# Side-chain changes in a minibinder against tail tube protein

The site on tail tube protein posed a problem of mixed chemistry. Acidic side chains, which are costly to strip of water without a polar partner, lay beside a largely nonpolar helical surface of alanine, phenylalanine and isoleucine. A helical minibinder of 68 residues had to meet both kinds of surface. All structures and binding effects described here were computed rather than measured.

Target sequence: MRPYGTVNRRNWNMAIKSFKDQLVALFNAKNSSLAQALASADVDFGTVEDLTGGDAGRNTKLTVTAKGDSVHFTGSKELHYIRIASAALIGAKAVTDDQADWDTDEEVLAFVNADLITAGKTEDAFTAAELTIGRTDGEDGEKVISVSVNAGHIKYLPGLLVAYTVTQEIVKTDLSTTDGELDGFTA

Starting binder: NKYIKKFEELIKKQPGKVKRILKEMFEAMKETVKKLKKDGSSKEEIEKVMEKQLELMEEFVEVMKKKQ

Backbone model:
């Protein structure tokens, strides 16, 4: 008998779709009188670009273009909105842990996305392609891990998202587990 | 709720720091659901949020298991 069932596991790429859905939600909030709400599937998303001189602090432009097979939409529209500074999310975080659990980009990404949820950003999850991870050593043997949001993100401006300082956890030995039957001093 | 039971079962199985981290994520998710209910979100919207959170928690567990 084959033991394998399909496990409903999702990789971190689901966050890209979620950020597009968040932008569409802003569109629908502004255009709430439409008989049909826009869905992410109705449009192609263009390049995310900086907007200079936008009203009300709008700093981003992105053109949406209706797909040819959209039932309810046609044409295109340049959207103007605000992307958020990345440093407002997590910032600097000191961690005492097994440094070996921080060796791969996959592990660091998992901690980043867990930290977003814990900070109340429960709709956000980054993918590896959206981030740049840098590693350096600290002065006292720490691992210093910088995680930055790449250019072109729909929701966040490029910049530092989190800086982890990972200090190696020292596991203490309980003396009660040791052998107290010592060899004697000698003459 | 079926998602709450799934969260609790996942967390129960985990040791040490993974369990602690998942508990923190679960508490943050519960606060998000509370806000969504207050704001009038539909049952369907709330269940999608819970499903996404469960998937993220499962992925965290899988990544941490690879060190074994």
């Amino acid at each position: 008998m084959r033991p394998y069932g399909t496990v409903n596991r999702r990789n971190w790429n689901m966050a890209i779709k979620s950020f597009k859905d968040q932008l569409v939600a802003l569109f629908n909030a502004k255009n709430s009188s439409l008989a049909q709400a826009l869905a992410s599937a109705d449009v192609d998303f263009g390049t995310v670009e900086d907007l200079t001189g936008g009203d009300a602090g709008r700093n981003t432009k992105l053109t949406v273009t209706a797909k040819g097979d959209s039932v309810h939409f046609t044409g295109s529209k340049e959207l103007h909105y605000i992307r958020i500074a990345s440093a407002a999310l997590i910032g600097a975080k000191a961690v005492t842990d097994d440094q070996a659990d921080w060796d791969t980009d996959e592990e660091v990404l998992a901690f980043v996305n867990a930290d977003l949820i814990t900070a109340g950003k429960t709709e956000d999850a980054f993918t590896a392609a959206e981030l740049t991870i840098g590693r350096t050593d600290g002065e006292d043997g720490e691992k210093v891990i910088s995680v930055s949001v790449n250019a072109g993100h729909i929701k966040y401006l490029p910049g530092l998202l989190v800086a982890y300082t990972v200090t190696q956890e020292i596991v203490k030995t309980d003396l009660s587990t040791t052998d107290g039957e010592l060899d004697g001093f000698t003459a | 709720n079926k998602y709450i039971k799934k969260f609790e079962e996942l967390i129960k199985k985990q040791p040490g720091k993974v369990k602690r981290i998942l508990k923190e994520m679960f508490e943050a998710m519960k606060e998000t659901v509370k806000k969504l209910k207050k704001d009038g979100s539909s049952k369907e919207e709330i269940e999608k949020v819970m499903e996404k959170q469960l998937e993220l928690m499962e992925e965290f567990v899988e990544v941490m298991k690879k060190k074994q």

The starting binder met the target with its second and third helices. Its M25, A28, L56, F60, V63 and M64 covered the target helix around A110, F111, A114 and I117, while its T32 and Q53 hydrogen-bonded to target T122 in the following loop. Binder K17 formed salt bridges with target D97 and D101, and binder K66 and K67 did so with target E106 and E107, respectively. This design was the first running best.

## 1. F60Y/E62W/K67H

The predicted interface for F60Y/E62W/K67H was far worse than that of the running best. The mutant could not be placed reliably on the target, so its contacts were unknown. Binder F60 had rested on target A110, F111 and A114, where a tyrosine hydroxyl may have been hard to bury. Histidine, usually neutral, was also an unlikely substitute for K67 in its salt bridge to target E107. Binder E62 had made no stable contact. The changes could not be judged separately, and none was kept.

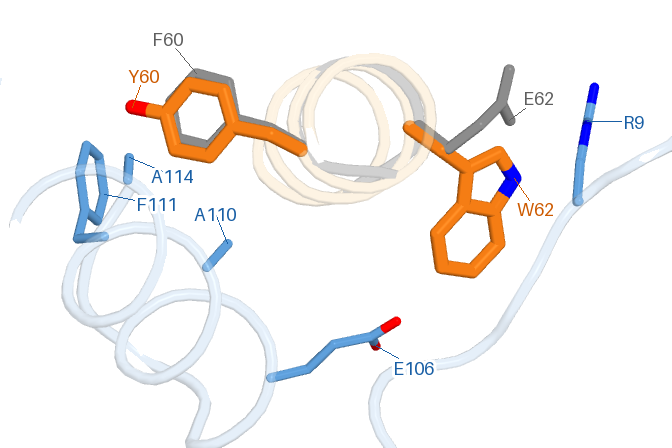
F60Y and E62W laid onto the earlier pose near target E106, A110, F111 and A114, with old side chains in gray, new ones in orange and target residues in blue. In every panel, a dashed line is a polar contact in that particular model; the discussion ignores those that don't recur across predictions.

## 2. K35E/K48E/E59K

As a variant of the running best, K35E/K48E/E59K was predicted to be a stronger binder. Binder E59 had lain against target W12, with its negative charge close to that of target E106. K59 formed a salt bridge with E106 instead, and replacing repulsion with attraction plausibly explained the gain. Binder positions 35 and 48 had no lasting contacts, although a contribution from them was not excluded. The pose shifted, and binder K67 ceased to pack against target E107. This mutant became the running best.

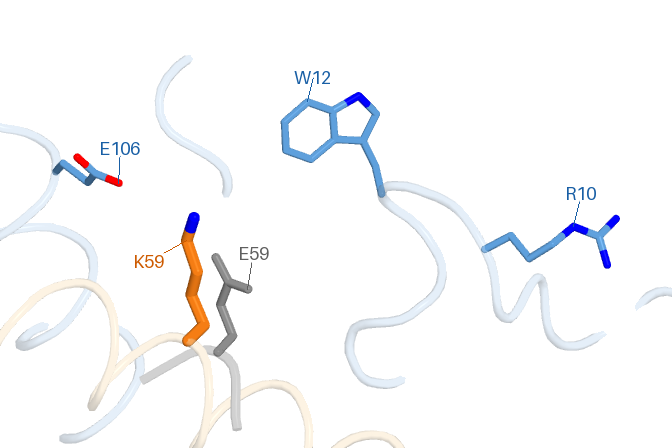
E59K with target R10, W12 and E106.

## 3. L36M/Q53I/K66R

In comparison to the running best, the binder carrying L36M/Q53I/K66R showed a gain in predicted affinity. Binder Q53 had touched target I117 and hydrogen-bonded to the backbone of T122, whereas I53 laid a nonpolar side chain against both. Binder K66 had by then only grazed target E106, and R66, with its broad guanidinium group, formed a salt bridge there. In the shifted pose, binder L56 regained target A125 and binder K67 paired with target E107. Position 36 stayed out of contact. Either the packing or the charge pairing could have helped, and all three changes were carried forward.

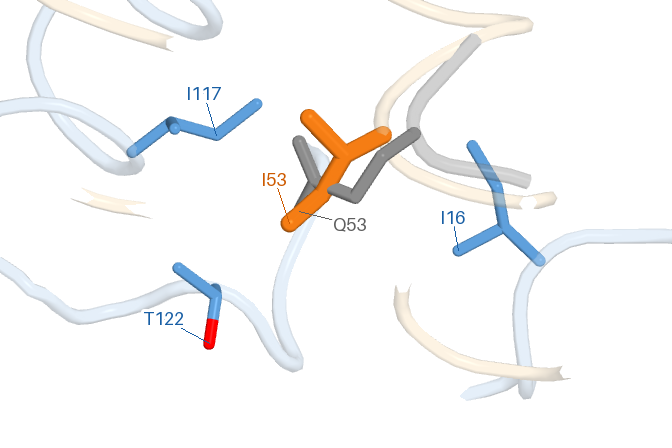
Q53I with target I16, I117 and T122.

## 4. R20D/T32I/V61A

After R20D/T32I/V61A, the binder was predicted to hold the target about as tightly as the running best did. Binder T32 had packed against and hydrogen-bonded to target T122. I32, lacking a hydroxyl, only brushed target I117, K121 and T122. Binder I21 also lost its contact with target F111, and binder I53 its contact with T122, while positions 20 and 61 remained outside the interface. The contacts did not explain why these losses cost so little. The running best was retained.

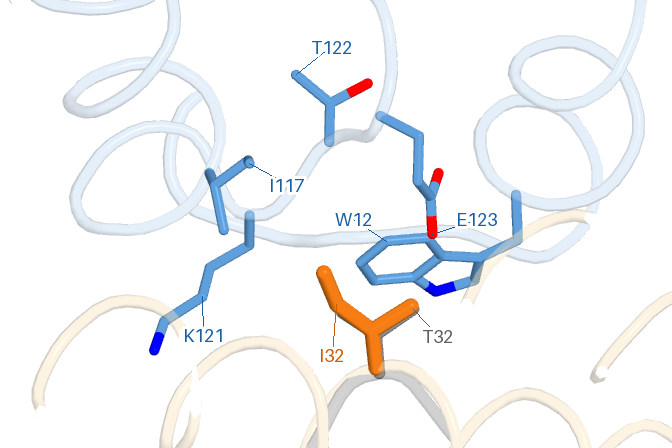
T32I near target I117, K121 and T122, with the old binder laid onto the new pose.

## 5. T32I/S41A/E47D

Carrying T32I/S41A/E47D, the binder was expected to be weaker than the running best. The hydrogen bond to target T122 was again lost. This time the pose moved, and binder I32 lay against target Y4, G120 and T122, with a backbone hydrogen bond to Y4. These new contacts apparently did not compensate, although indirect effects from binder positions 41 and 47, neither in steady contact, remained possible. The changes were discarded.

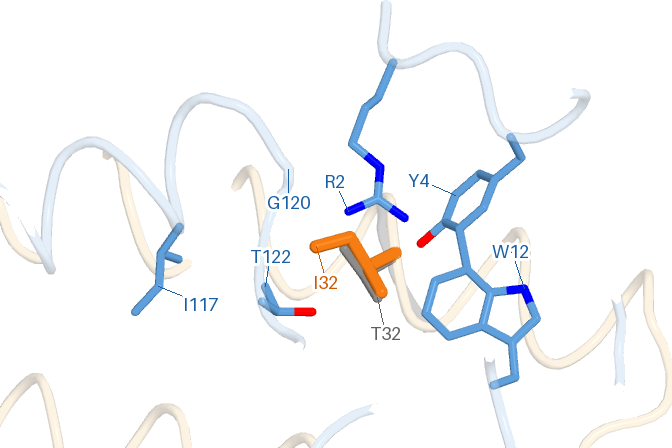
T32I near target Y4, G120 and T122, with the old binder laid onto the new pose.

## 6. Q14N/T32I/E51K

The modelled interface for Q14N/T32I/E51K was far worse than that of the running best. Binder residue 32 left target T122 for W12, while E51K removed a glancing contact with W12, and position 14 stayed clear of the target. Elsewhere, binder K67 lost its salt bridge to target E107, and binder K17 gained packing against target D101. The mutant was not kept. Because T32I had accompanied outcomes ranging from no change to a large loss, the missing hydroxyl alone could not account for them.

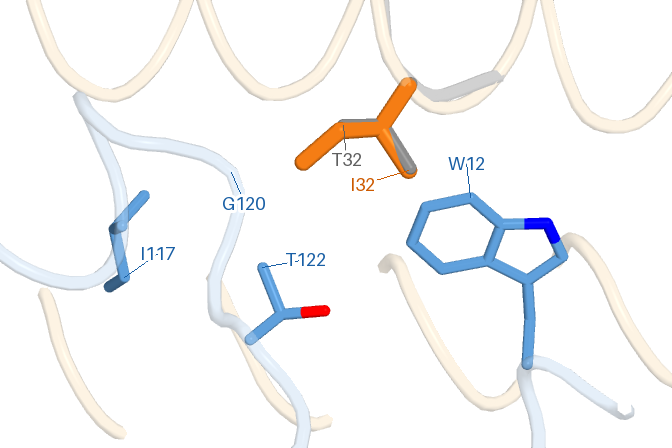
T32I near target W12, I117 and T122, with the old binder laid onto the new pose.

## 7. E44Y/I53F/K67N

As a variant of the running best, E44Y/I53F/K67N was computed to be a much weaker binder. Binder N67 still touched target E107, but through a neutral hydrogen bond in place of a salt bridge. Binder F53 met target I117 and T122 as isoleucine had, and Y44 just reached target R2. The pose shifted, separating binder A28, T32 and L56 from their packing partners, target T118, T122 and A125. The lost charge and the bulkier ring were both plausible causes. The running best stood.

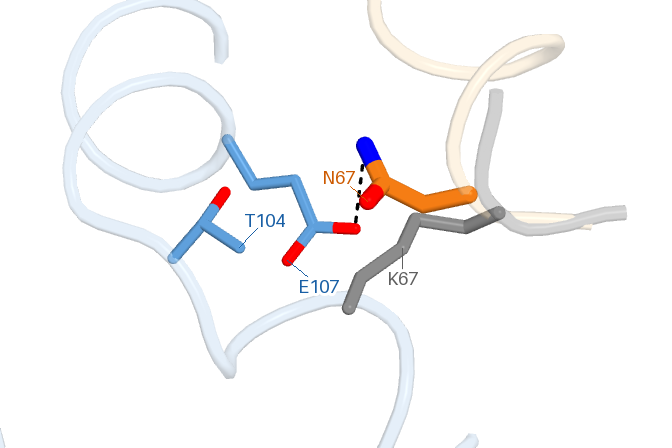
K67N near target T104 and E107, with the old binder laid onto the new pose.

## 8. Y3Q/F60E/K67H

In comparison to the running best, the binder carrying Y3Q/F60E/K67H showed a large loss of predicted affinity. No dependable bound arrangement emerged. In the earlier pose, F60E would have pressed a carboxylate onto nonpolar target A110, F111 and A114, and K67H would probably have removed the charge facing target E107. Binder Y3 had been outside the interface. As in mutant 1, the effects at positions 60 and 67 were confounded, and nothing was carried forward.

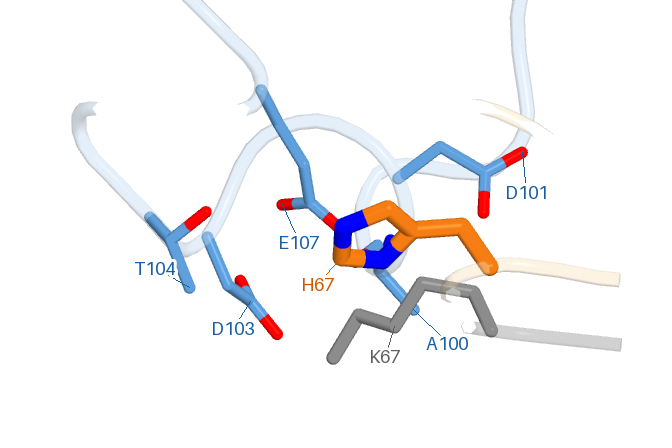
K67H laid onto the earlier pose near target A100, D103 and E107.

## 9. I21T/E47D/V61A

After I21T/E47D/V61A, the binder was predicted to hold the target far more loosely than the running best did. Binder I21 had rested against target F111, whereas the smaller, more polar T21 only skimmed F111 and A114. As the pose shifted, binder K17 exchanged target D97 for D98. Positions 47 and 61 made no stable contacts, so poorer cover of F111 was a reasonable explanation, although E47D had also been present in mutant 5. The changes were dropped.

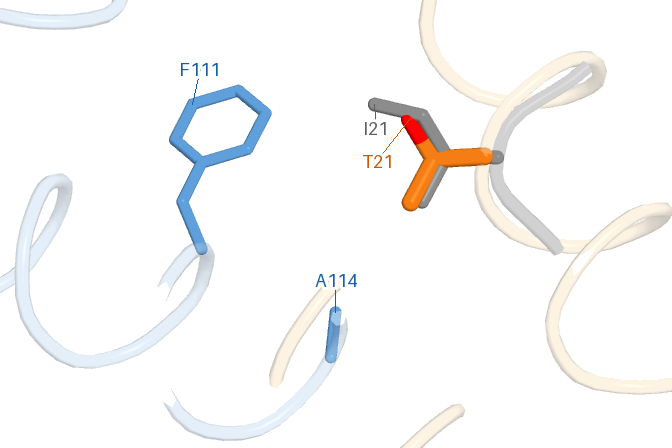
I21T near target F111 and A114, with the old binder laid onto the new pose.

## 10. K2H/K52A/L56F

Carrying K2H/K52A/L56F, the binder was expected to be about as strong as the running best. Binder A52 kept the contact that lysine had made with target I16, suggesting that the charge there mattered little. Binder L56 had touched target I117 and A125, and F56 instead covered N113, A114 and I117. This may have offset the contacts lost in the shifted pose, of binder I53 with target I117 and binder V63 with target A110. Position 2 remained out of contact, and the running best was unchanged.

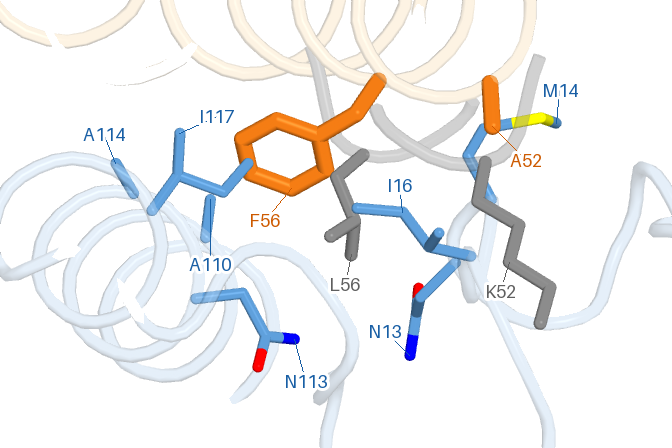
L56F and K52A with target I16, N113, A114 and I117.

## 11. E44Y/V63N/R66N

The computed interface for E44Y/V63N/R66N was far worse than that of the running best. Binder V63 had fitted against target E106, E107 and A110, but in the altered pose the polar N63 retained only A110. R66N abolished the salt bridge to target E106, and binder Y44 found no steady partner. The combined loss of packing and charge beside the same glutamates probably contributed. The mutant was set aside.

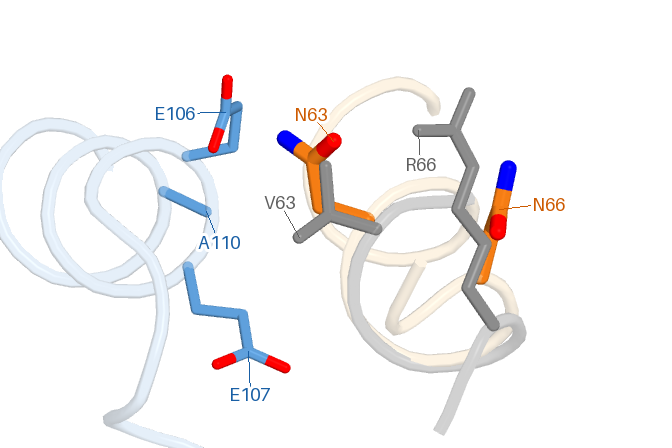
V63N and R66N with target E106, E107 and A110.

## 12. F7M/E51K/L56T

As a variant of the running best, F7M/E51K/L56T was predicted to be a roughly equally effective binder. Binder T56 kept target I117 and traded A125 for N113, again suggesting a tolerant position. E51K removed a slight contact with target W12, which binder E35 now touched, and position 7 made no contact. Binder T32 lost its hydrogen bond to target T122 and binder K67 its salt bridge to target E107, so the contacts did not fully explain the even result. The changes were not adopted.

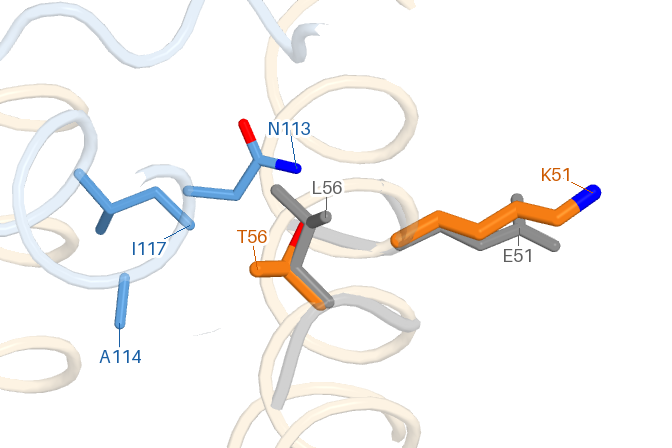
L56T and E51K with target N113, A114 and I117, with the old binder laid onto the new pose.

## 13. M29A/I53E/R66K

In comparison to the running best, the binder carrying M29A/I53E/R66K showed a large loss of modelled affinity. Binder E53 still lay against target I117 and T122, but a charge in this largely nonpolar setting probably carried a desolvation cost. K66, though positive, did not keep arginine's salt bridge to target E106. Binder M29 had no steady target contact, yet shortening it could have disturbed the binder's own packing. Binder K17 gained packing against target D101. The running best was retained.

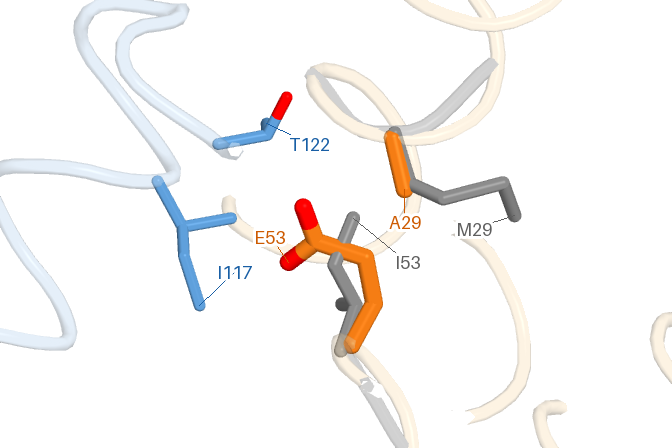
I53E and M29A near target I117 and T122, with the old binder laid onto the new pose.

## 14. K17R/E44I/M64L

After K17R/E44I/M64L, the binder was predicted to hold the target much more loosely than the running best did. Binder K17 had bridged both target D97 and D101, whereas R17 kept D97, lost D101 and touched F111. Binder L64 preserved methionine's contact with target F111 but not that with E107. The pose moved, and position 44 stayed out of contact. Both interface changes conserved chemical class, so shape and reach may have mattered here. None of the changes was kept.

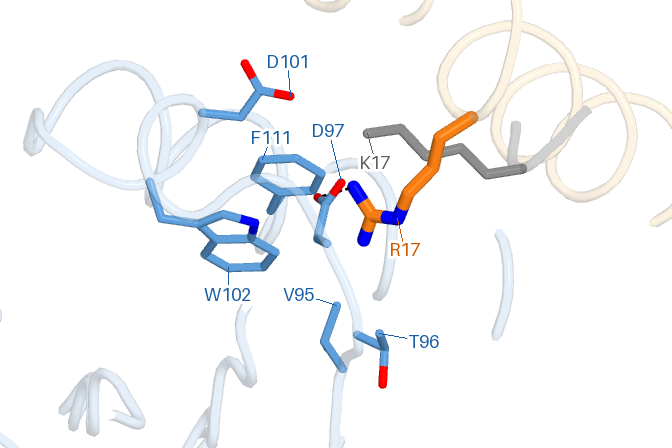
K17R with target D97, D101 and F111.

## 15. E51M/I53L/E55D

Carrying E51M/I53L/E55D, the binder was expected to be weaker than the running best. Binder L53 touched target I117 but no longer T122, perhaps because leucine branches farther from the backbone than isoleucine. The other changes removed faint contacts of binder E51 with target W12 and of binder E55 with target W12, M14 and I16. In the shifted pose, binder L56 lost target A125, while binder K17 gained packing against target D101. The mutant was discarded.

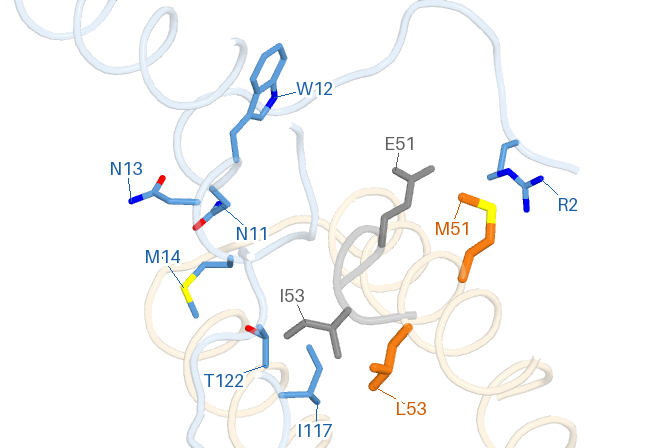
I53L and E51M with target W12, M14, I117 and T122.

## The final design and what the predictions favored

The best design overall was mutant 3, which combined K35E/K48E/E59K with L36M/Q53I/K66R. Its interface was modelled with confidence, and its predicted binding was far better than that of the starting binder.

Final binder: NKYIKKFEELIKKQPGKVKRILKEMFEAMKETVKEMKKDGSSKEEIEEVMEKILELMEKFVEVMKRKQ

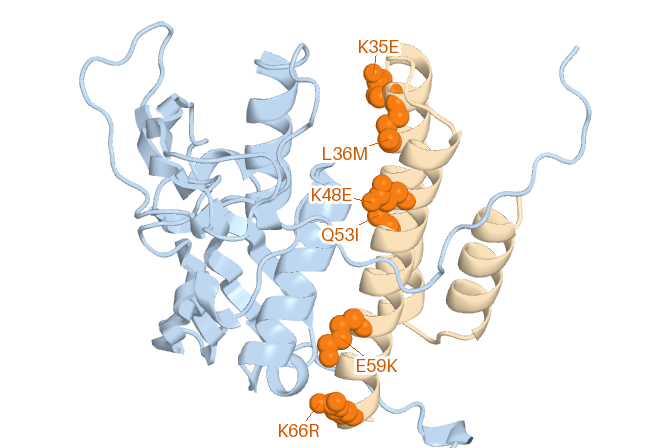
The whole final complex, with the target in pale blue, the binder in pale orange and side chains that differ from the start as orange spheres.

The predictions favored a nonpolar center, with binder F60 over target A110, F111 and A114, flanked by binder I21, M25, A28, V63 and M64. Against target I117 and T122, isoleucine at binder position 53 fared best, as designs with glutamine, phenylalanine, glutamate or leucine there all ranked lower. Binder T32 supplied a hydrogen bond to T122 that was sometimes dispensable. Position 56 accepted leucine, phenylalanine or threonine, and position 52 accepted alanine.

Along the acidic edge, the predictions favored positive side chains of suitable reach: binder K17 for target D97 and D101, binder R66 for target E106, and binder K67 for target E107. Binder K59 had no steady salt bridge in the final model, so removing the acid there may have mattered more than adding a base.

Because every mutant carried several changes, these preferences remained inferences. They argued against placing an acid beside target E106, adding polar or charged groups to the nonpolar center, neutralizing binder positions 66 or 67, and assuming that a chemically similar side chain would preserve the fit.